# Side-chain replacements in a minibinder against HpaR

The target is the homoprotocatechuate degradation regulator HpaR from Roseobacteraceae.

Target sequence: MIDLPPPRASLPILLILARETMLRELRPMMADAGLTEPQWRILRVLTHEGALSVQDVAAAACLQPTSVSRILQSMVERGLVLRRQDSANRRRQVVTATAQGQALIARSAPVSRAVTDGFADRFGRERYAQLVALLDAFIVDCGEG

Starting binder sequence: MTREERRRVRRLTRLMKRLYIRLRREYGSLAPVDSRELIDALKEILARKLGAPLTPEMREALTKQYFHIKYVQDYPNYF

Here is the predicted structure of the unmutated complex.
Amino acid sequence: MIDLPPPRASLPILLILARETMLRELRPMMADAGLTEPQWRILRVLTHEGALSVQDVAAAACLQPTSVSRILQSMVERGLVLRRQDSANRRRQVVTATAQGQALIARSAPVSRAVTDGFADRFGRERYAQLVALLDAFIVDCGEG
Amino acid sequence: MTREERRRVRRLTRLMKRLYIRLRREYGSLAPVDSRELIDALKEILARKLGAPLTPEMREALTKQYFHIKYVQDYPNYF
């Protein structure tokens, strides 16, 4: 183990740089909505899922379970989500997006699509699809295991 | 998770993806199906295939993979 590559040559760092490349163009959209990226991800997940437990929100939105309750509480205070007891299990809380939260996602969605389409156009739509497919395969084959 | 549990999660994730795709072919998009119910049903099938109960850590890992599979299979990959 005499020689390790420079940090930029490693896959984990390349993934950081690729993520930041895309986020640089997406942050103005989230800022215009008054949302942090975790808040955006939570609202997007809830608009598709309807209702999820707090633990499942963390899983679906790719957030640490230790931080998700605090983030959700700030969103409750802003009227973006609701917490309620699950009718099937009174010890479990269920989270939903409010109409206000859903409206923020609906207004922001065209911008998110345009930014994403811009990357696909610049990189090549077939190459973009191949990148997504390889990342999907990597996560299925190597993720969580 | 132990090394063995990780190996089992990888195998079970591939099975879950195959089951998800098969269900989509039979019933159409699964996006409208209540994820809370579908996750539990899939985990029961996977536990039977494994021949043992899923540990809590394995159940959490498979929940994360379920959402990954659903979102890639049933949705465009917009941010």

All structures and binding changes here are computational predictions, not experimental observations.

## 1. H68Q

With H68Q in helix 3, the binder's predicted affinity slips. Like histidine, glutamine hydrogen-bonds to target D136 and rests against I139, so the local contacts do not explain the drop. Nearby, binder Q65 loses its hydrogen bond to the target's G143 backbone, which may contribute. The starting design remains the baseline.

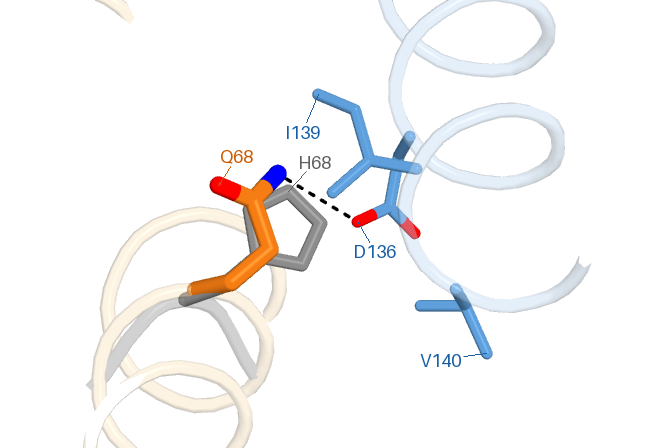
H68Q, with the old side chain in gray, the new one in orange, and target D136, I139 and V140 in blue. Dashes in these pictures mark polar contacts in a single prediction; only those that persist from model to model count as bonds in the text.

## 2. E26R

E26R is predicted to render the binder far less potent at binding than the baseline. Binder E26, in helix 1, has no lasting target contact, and the variant cannot be placed reliably on HpaR. Reversing the charge might disturb the binder's own fold, but the contacts offer no explanation.

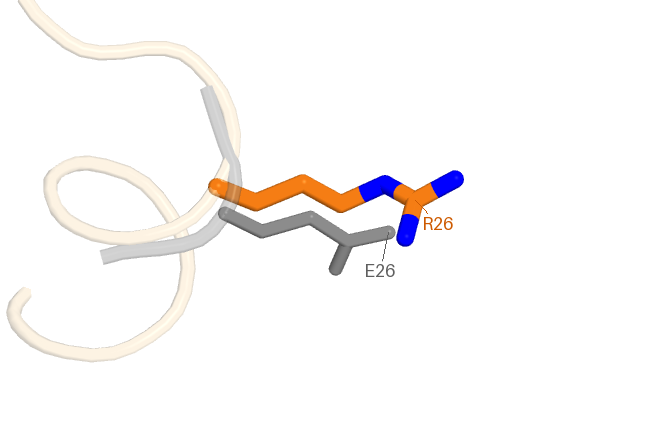
E26R laid onto the earlier design's pose, with no target residue close enough to draw.

## 3. T13S/Q65M

Swapped into the baseline, T13S/Q65M boosts predicted binding. In binder helix 1, T13 sits against target V140, which the smaller serine only grazes. In helix 3, Q65 hydrogen-bonds to the target backbone at I139 and G143, whereas methionine leans on V140. Binder R6 also gains a salt bridge to target E144. Methionine plausibly suits the nonpolar valine, though neither replacement can be credited alone. This design becomes the baseline.

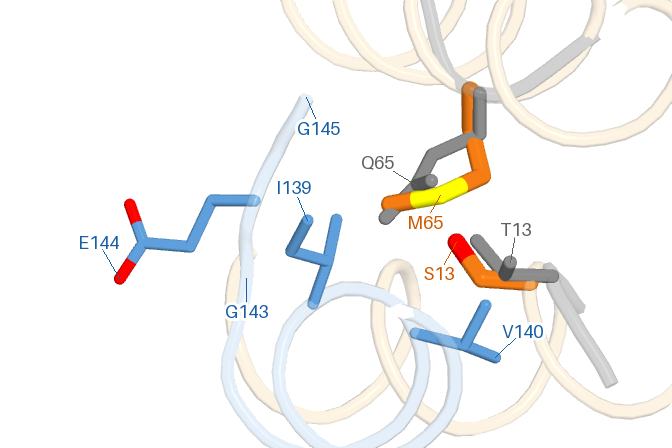
T13S/Q65M with target I139, V140, G143, E144 and G145.

## 4. R6T

For R6T, computed binding is about steady. In binder helix 1, threonine keeps arginine's packing against target E144 but cannot form its salt bridge. Binder R10 gains a hydrogen bond to the target's C142 backbone, which may compensate. The replacement is not carried forward.

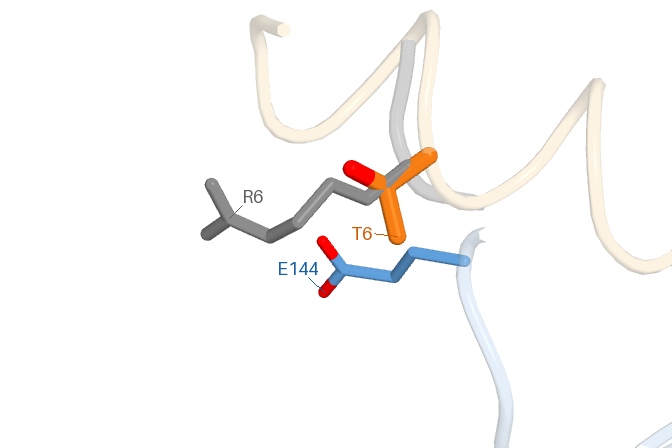
R6T beside target E144.

## 5. Q73E

The Q73E variant is modelled as a weaker binder than the baseline. Q73, in binder helix 3, only brushes target D136, and glutamate puts a negative charge close to that aspartate, so repulsion is a likely cause. Binder N77 and F79 also lose their packing against target V132 and W40, respectively.

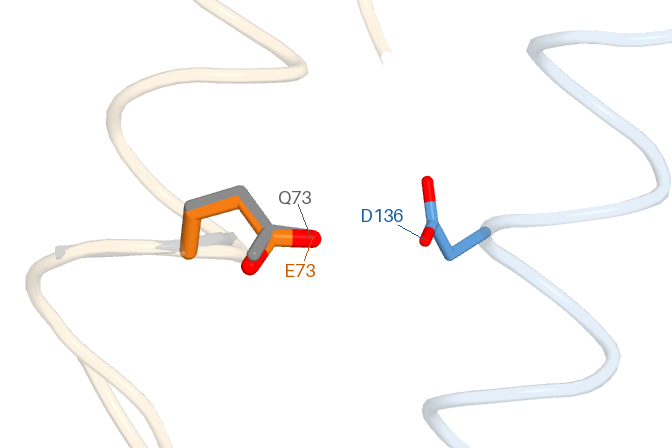
Q73E beside target D136.

## 6. V9A

Where V9A is made, predicted affinity falls sharply. V9, in binder helix 1, lies against target E144, which alanine scarcely reaches. Binder R6 loses its packing and salt bridge with E144, and R10 parts from target C142. Valine's bulk may hold this helix against the target's C-terminal tail, and new packing elsewhere does not offset the loss.

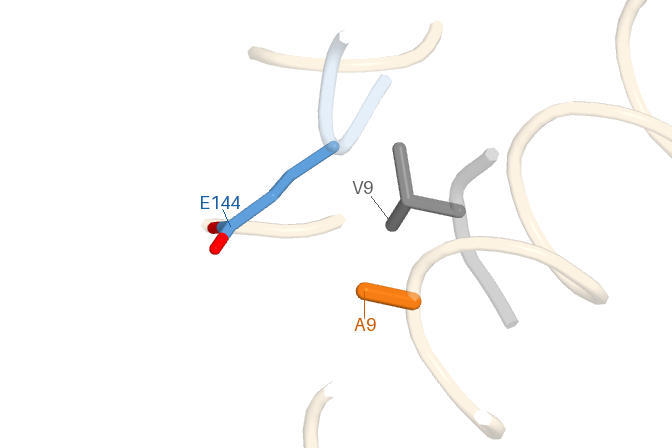
V9A beside target E144.

## 7. H68W/N77Q

H68W/N77Q is expected to leave the binder much less potent at binding than the baseline. In helix 3, tryptophan retains the hydrogen bond to target D136 and contact with I139, while Q77, in the binder's terminal loop, loses asparagine's contact with target V132. The pose shifts, and binder F79 separates from target L26 and W40. Either the bulkier ring or the altered loop could be responsible.

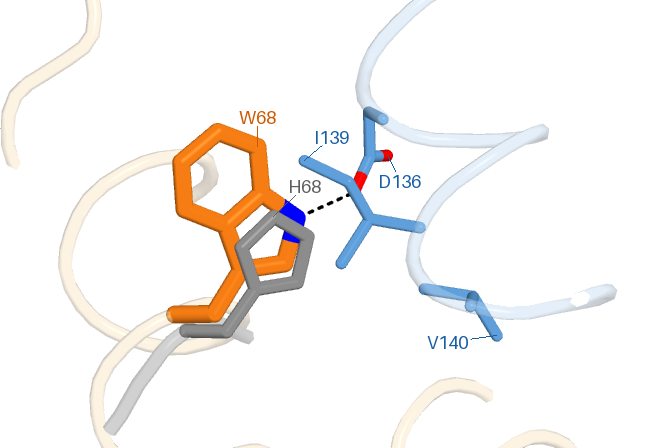
H68W with target D136, I139 and V140.

## 8. K17S/K70Y

Introduced into the baseline, K17S/K70Y severely impairs modelled binding. Binder K17, in helix 1, forms a salt bridge with target D136 and touches V140, while binder K70, in helix 3, pairs with target E49. The variant has no dependable bound arrangement, so its contacts are unknown. Removing these charge pairs is a plausible cause, though their effects cannot be separated here.

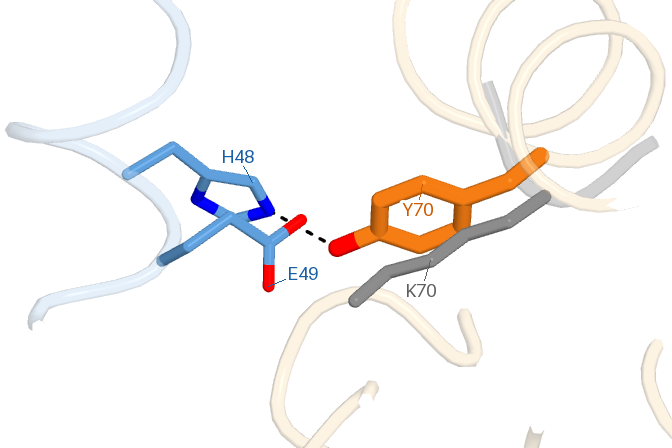
K70Y with target H48 and E49.

## 9. K17Y

For K17Y, predicted binding is far lower than the baseline's. Tyrosine makes no persistent target contact, giving up lysine's salt bridge to target D136 and its packing against V140. Binder N77 also leaves target V132. Lysine appears to fit because its charged tip meets the acid while its hydrocarbon stem can cover the valine.

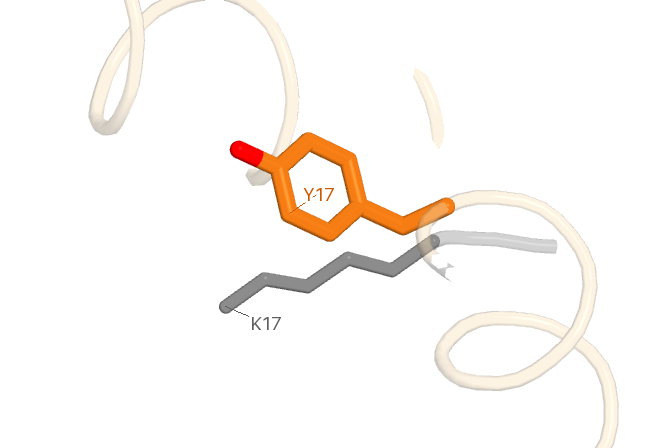
K17Y, with the old binder laid onto the new pose and no target residue near enough to draw.

## 10. K70Y/P76L

The K70Y/P76L variant is computed to be a much weaker binder than the baseline. Binder position 70 trades its salt bridge with target E49 for a hydrogen bond to H48, and binder Y71 stops packing against E49. Loop position 76 has no stable target contact as either residue. New hydrogen bonds from binder Y75 and Y78 to target H48 and D117 do not compensate. The cost may come from the missing charge, the loss of proline's rigidity, or both.

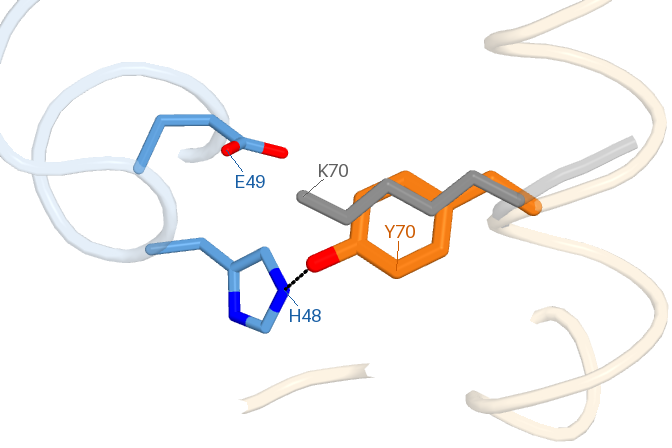
K70Y alongside target H48 and E49.

## 11. M65R/F67Y

With M65R/F67Y, both in binder helix 3, expected affinity drops steeply. Methionine rests on target V140, whereas arginine only skims I139, V140 and G145. Tyrosine keeps phenylalanine's contacts with target D56, A59 and A60 and adds a hydrogen bond to D56, but leaves E49. Binder V9 and K17 lose packing too. A charge at position 65 may suit its nonpolar surroundings poorly, although tyrosine could share the blame.

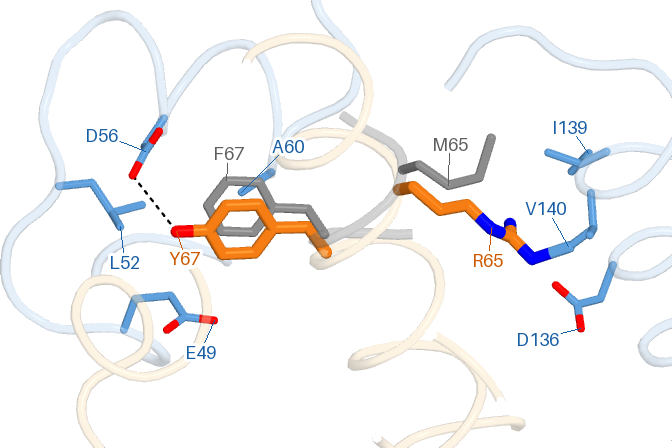
M65R/F67Y with target E49, L52, D56, A60, D136, I139 and V140.

## 12. L38M

L38M is predicted to make the binder more potent at binding than the baseline. Neither leucine nor methionine at this helix 2 position keeps contact with the target, but nearby binder R36 gains a salt bridge to target D56. The benefit is probably indirect, perhaps through an adjustment in how helix 2 sits. This design becomes the baseline.

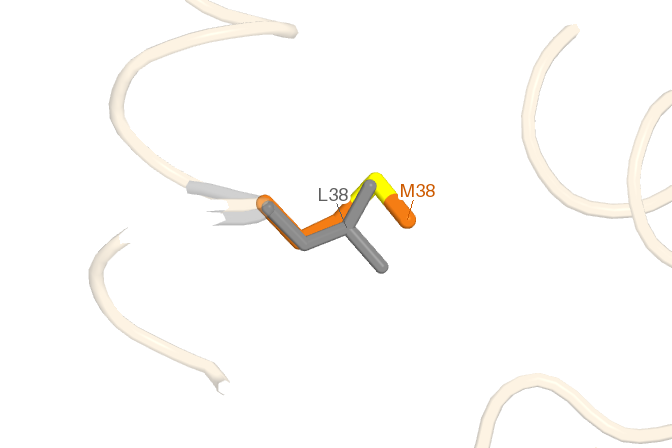
L38M, with no target residue close enough to draw.

## 13. M65Q/F79Q

Swapped into the baseline, M65Q/F79Q greatly impairs computed binding. Binder M65 covers target I139, V140 and G143. The binder's last residue, F79, nestles among target L23, L26, M29, M30, E37 and W40, with its backbone hydrogen-bonded to R44 and S112. No reliable placement emerges for the variant. Polar glutamine probably matches these largely hydrophobic sites poorly, but each replacement's share is unknown.

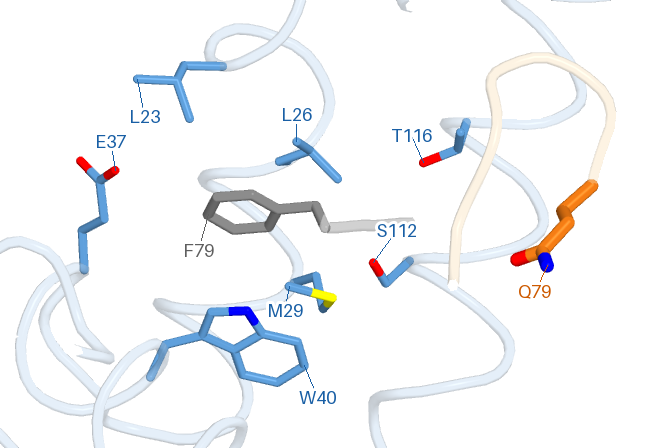
F79Q laid onto the earlier design's pose, with target L23, L26, M29, E37, W40, S112 and T116.

## 14. Y75F

For Y75F, modelled binding is essentially unchanged. Either ring, in the binder's terminal loop, lies against target H48, suggesting that the hydroxyl adds little. The baseline keeps tyrosine.

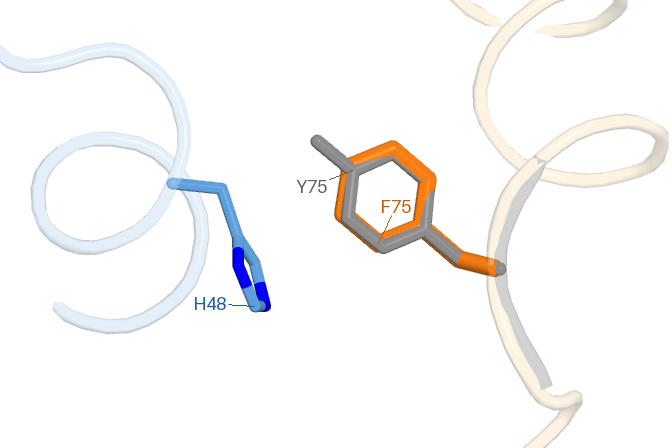
Y75F beside target H48.

## 15. E60K

The E60K variant is predicted to be a weaker binder than the baseline. In binder helix 3, glutamate lightly touches target Q55 and P65, and lysine grazes only Q55. These marginal contacts explain little. The effect may be indirect, since binder M65 leaves target I139, while binder F79 loses contact with target E37 and its backbone hydrogen bond to S112.

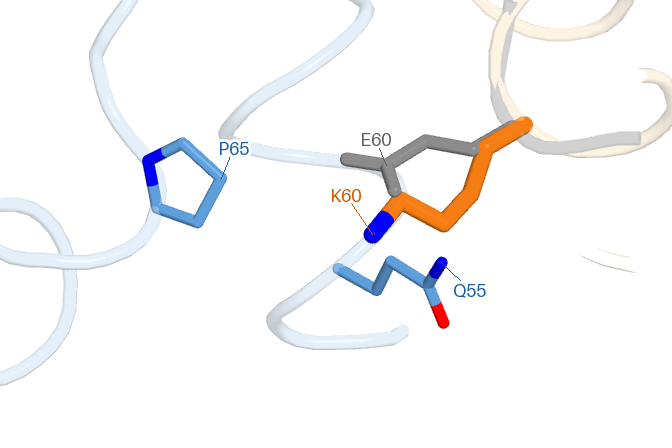
E60K with target Q55 and P65.

## 16. V72M/F79Y

Where V72M/F79Y is made, computed affinity declines from the baseline. Methionine, in binder helix 3, sits against target D136 as valine does. Tyrosine, however, leaves phenylalanine's pocket and makes only glancing contact with target R44, R113, T116, D117, R125 and Y128. Binder R6 and R10 also lose their salt bridges to target E144. The pocket may disfavor a buried hydroxyl, though a contribution from V72M cannot be excluded.

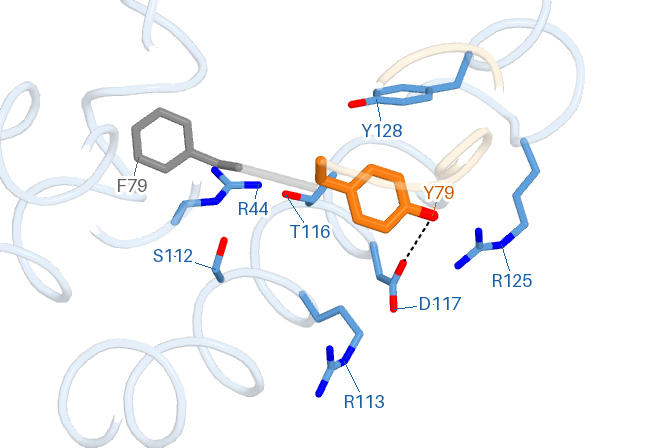
F79Y with target R44, S112, R113, T116, D117, R125 and Y128.

## The final design and what HpaR favors

The best design overall carries T13S/L38M/Q65M. It is predicted to bind better than the start, and its interface is modelled with confidence.

Final binder sequence: MTREERRRVRRLSRLMKRLYIRLRREYGSLAPVDSREMIDALKEILARKLGAPLTPEMREALTKMYFHIKYVQDYPNYF

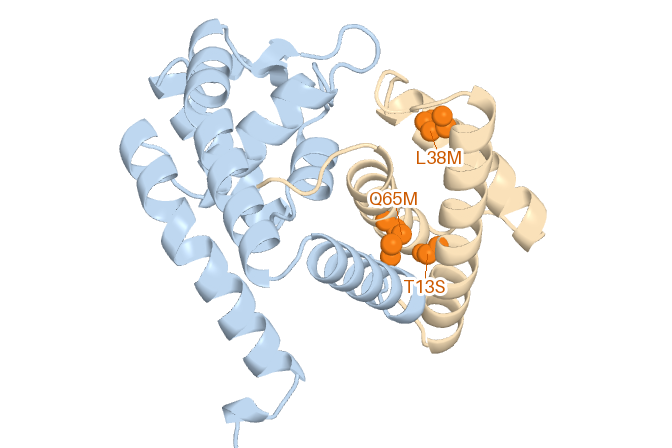
The whole final complex, with the target in pale blue, the binder in pale orange, and side chains that differ from the start as orange spheres.

The predictions favor nonpolar binder side chains at the target's hydrophobic sites: F79 in the pocket around target L23, L26, M29, M30 and W40, M65 over target I139 and V140, and F67 against target L52, A59 and A60. These preferences are inferred from paired replacements. Binder position 9 needs more bulk than alanine beside the target's tail, while position 75 accepts tyrosine or phenylalanine. Away from direct contact, methionine is preferred to leucine at binder position 38.

The target's acidic residues favor positive or hydrogen-bonding partners: binder K17 and H68 for D136, binder K70 and Y71 for E49, and binder R36 for D56. The salt bridge from binder R6 appears dispensable. The predictions argue against removing the binder's lysines at 17 and 70, placing an acid near target D136, adding polarity at binder positions 65 and 79, or reversing the charge of binder E26 or E60, even though these glutamates make little or no target contact.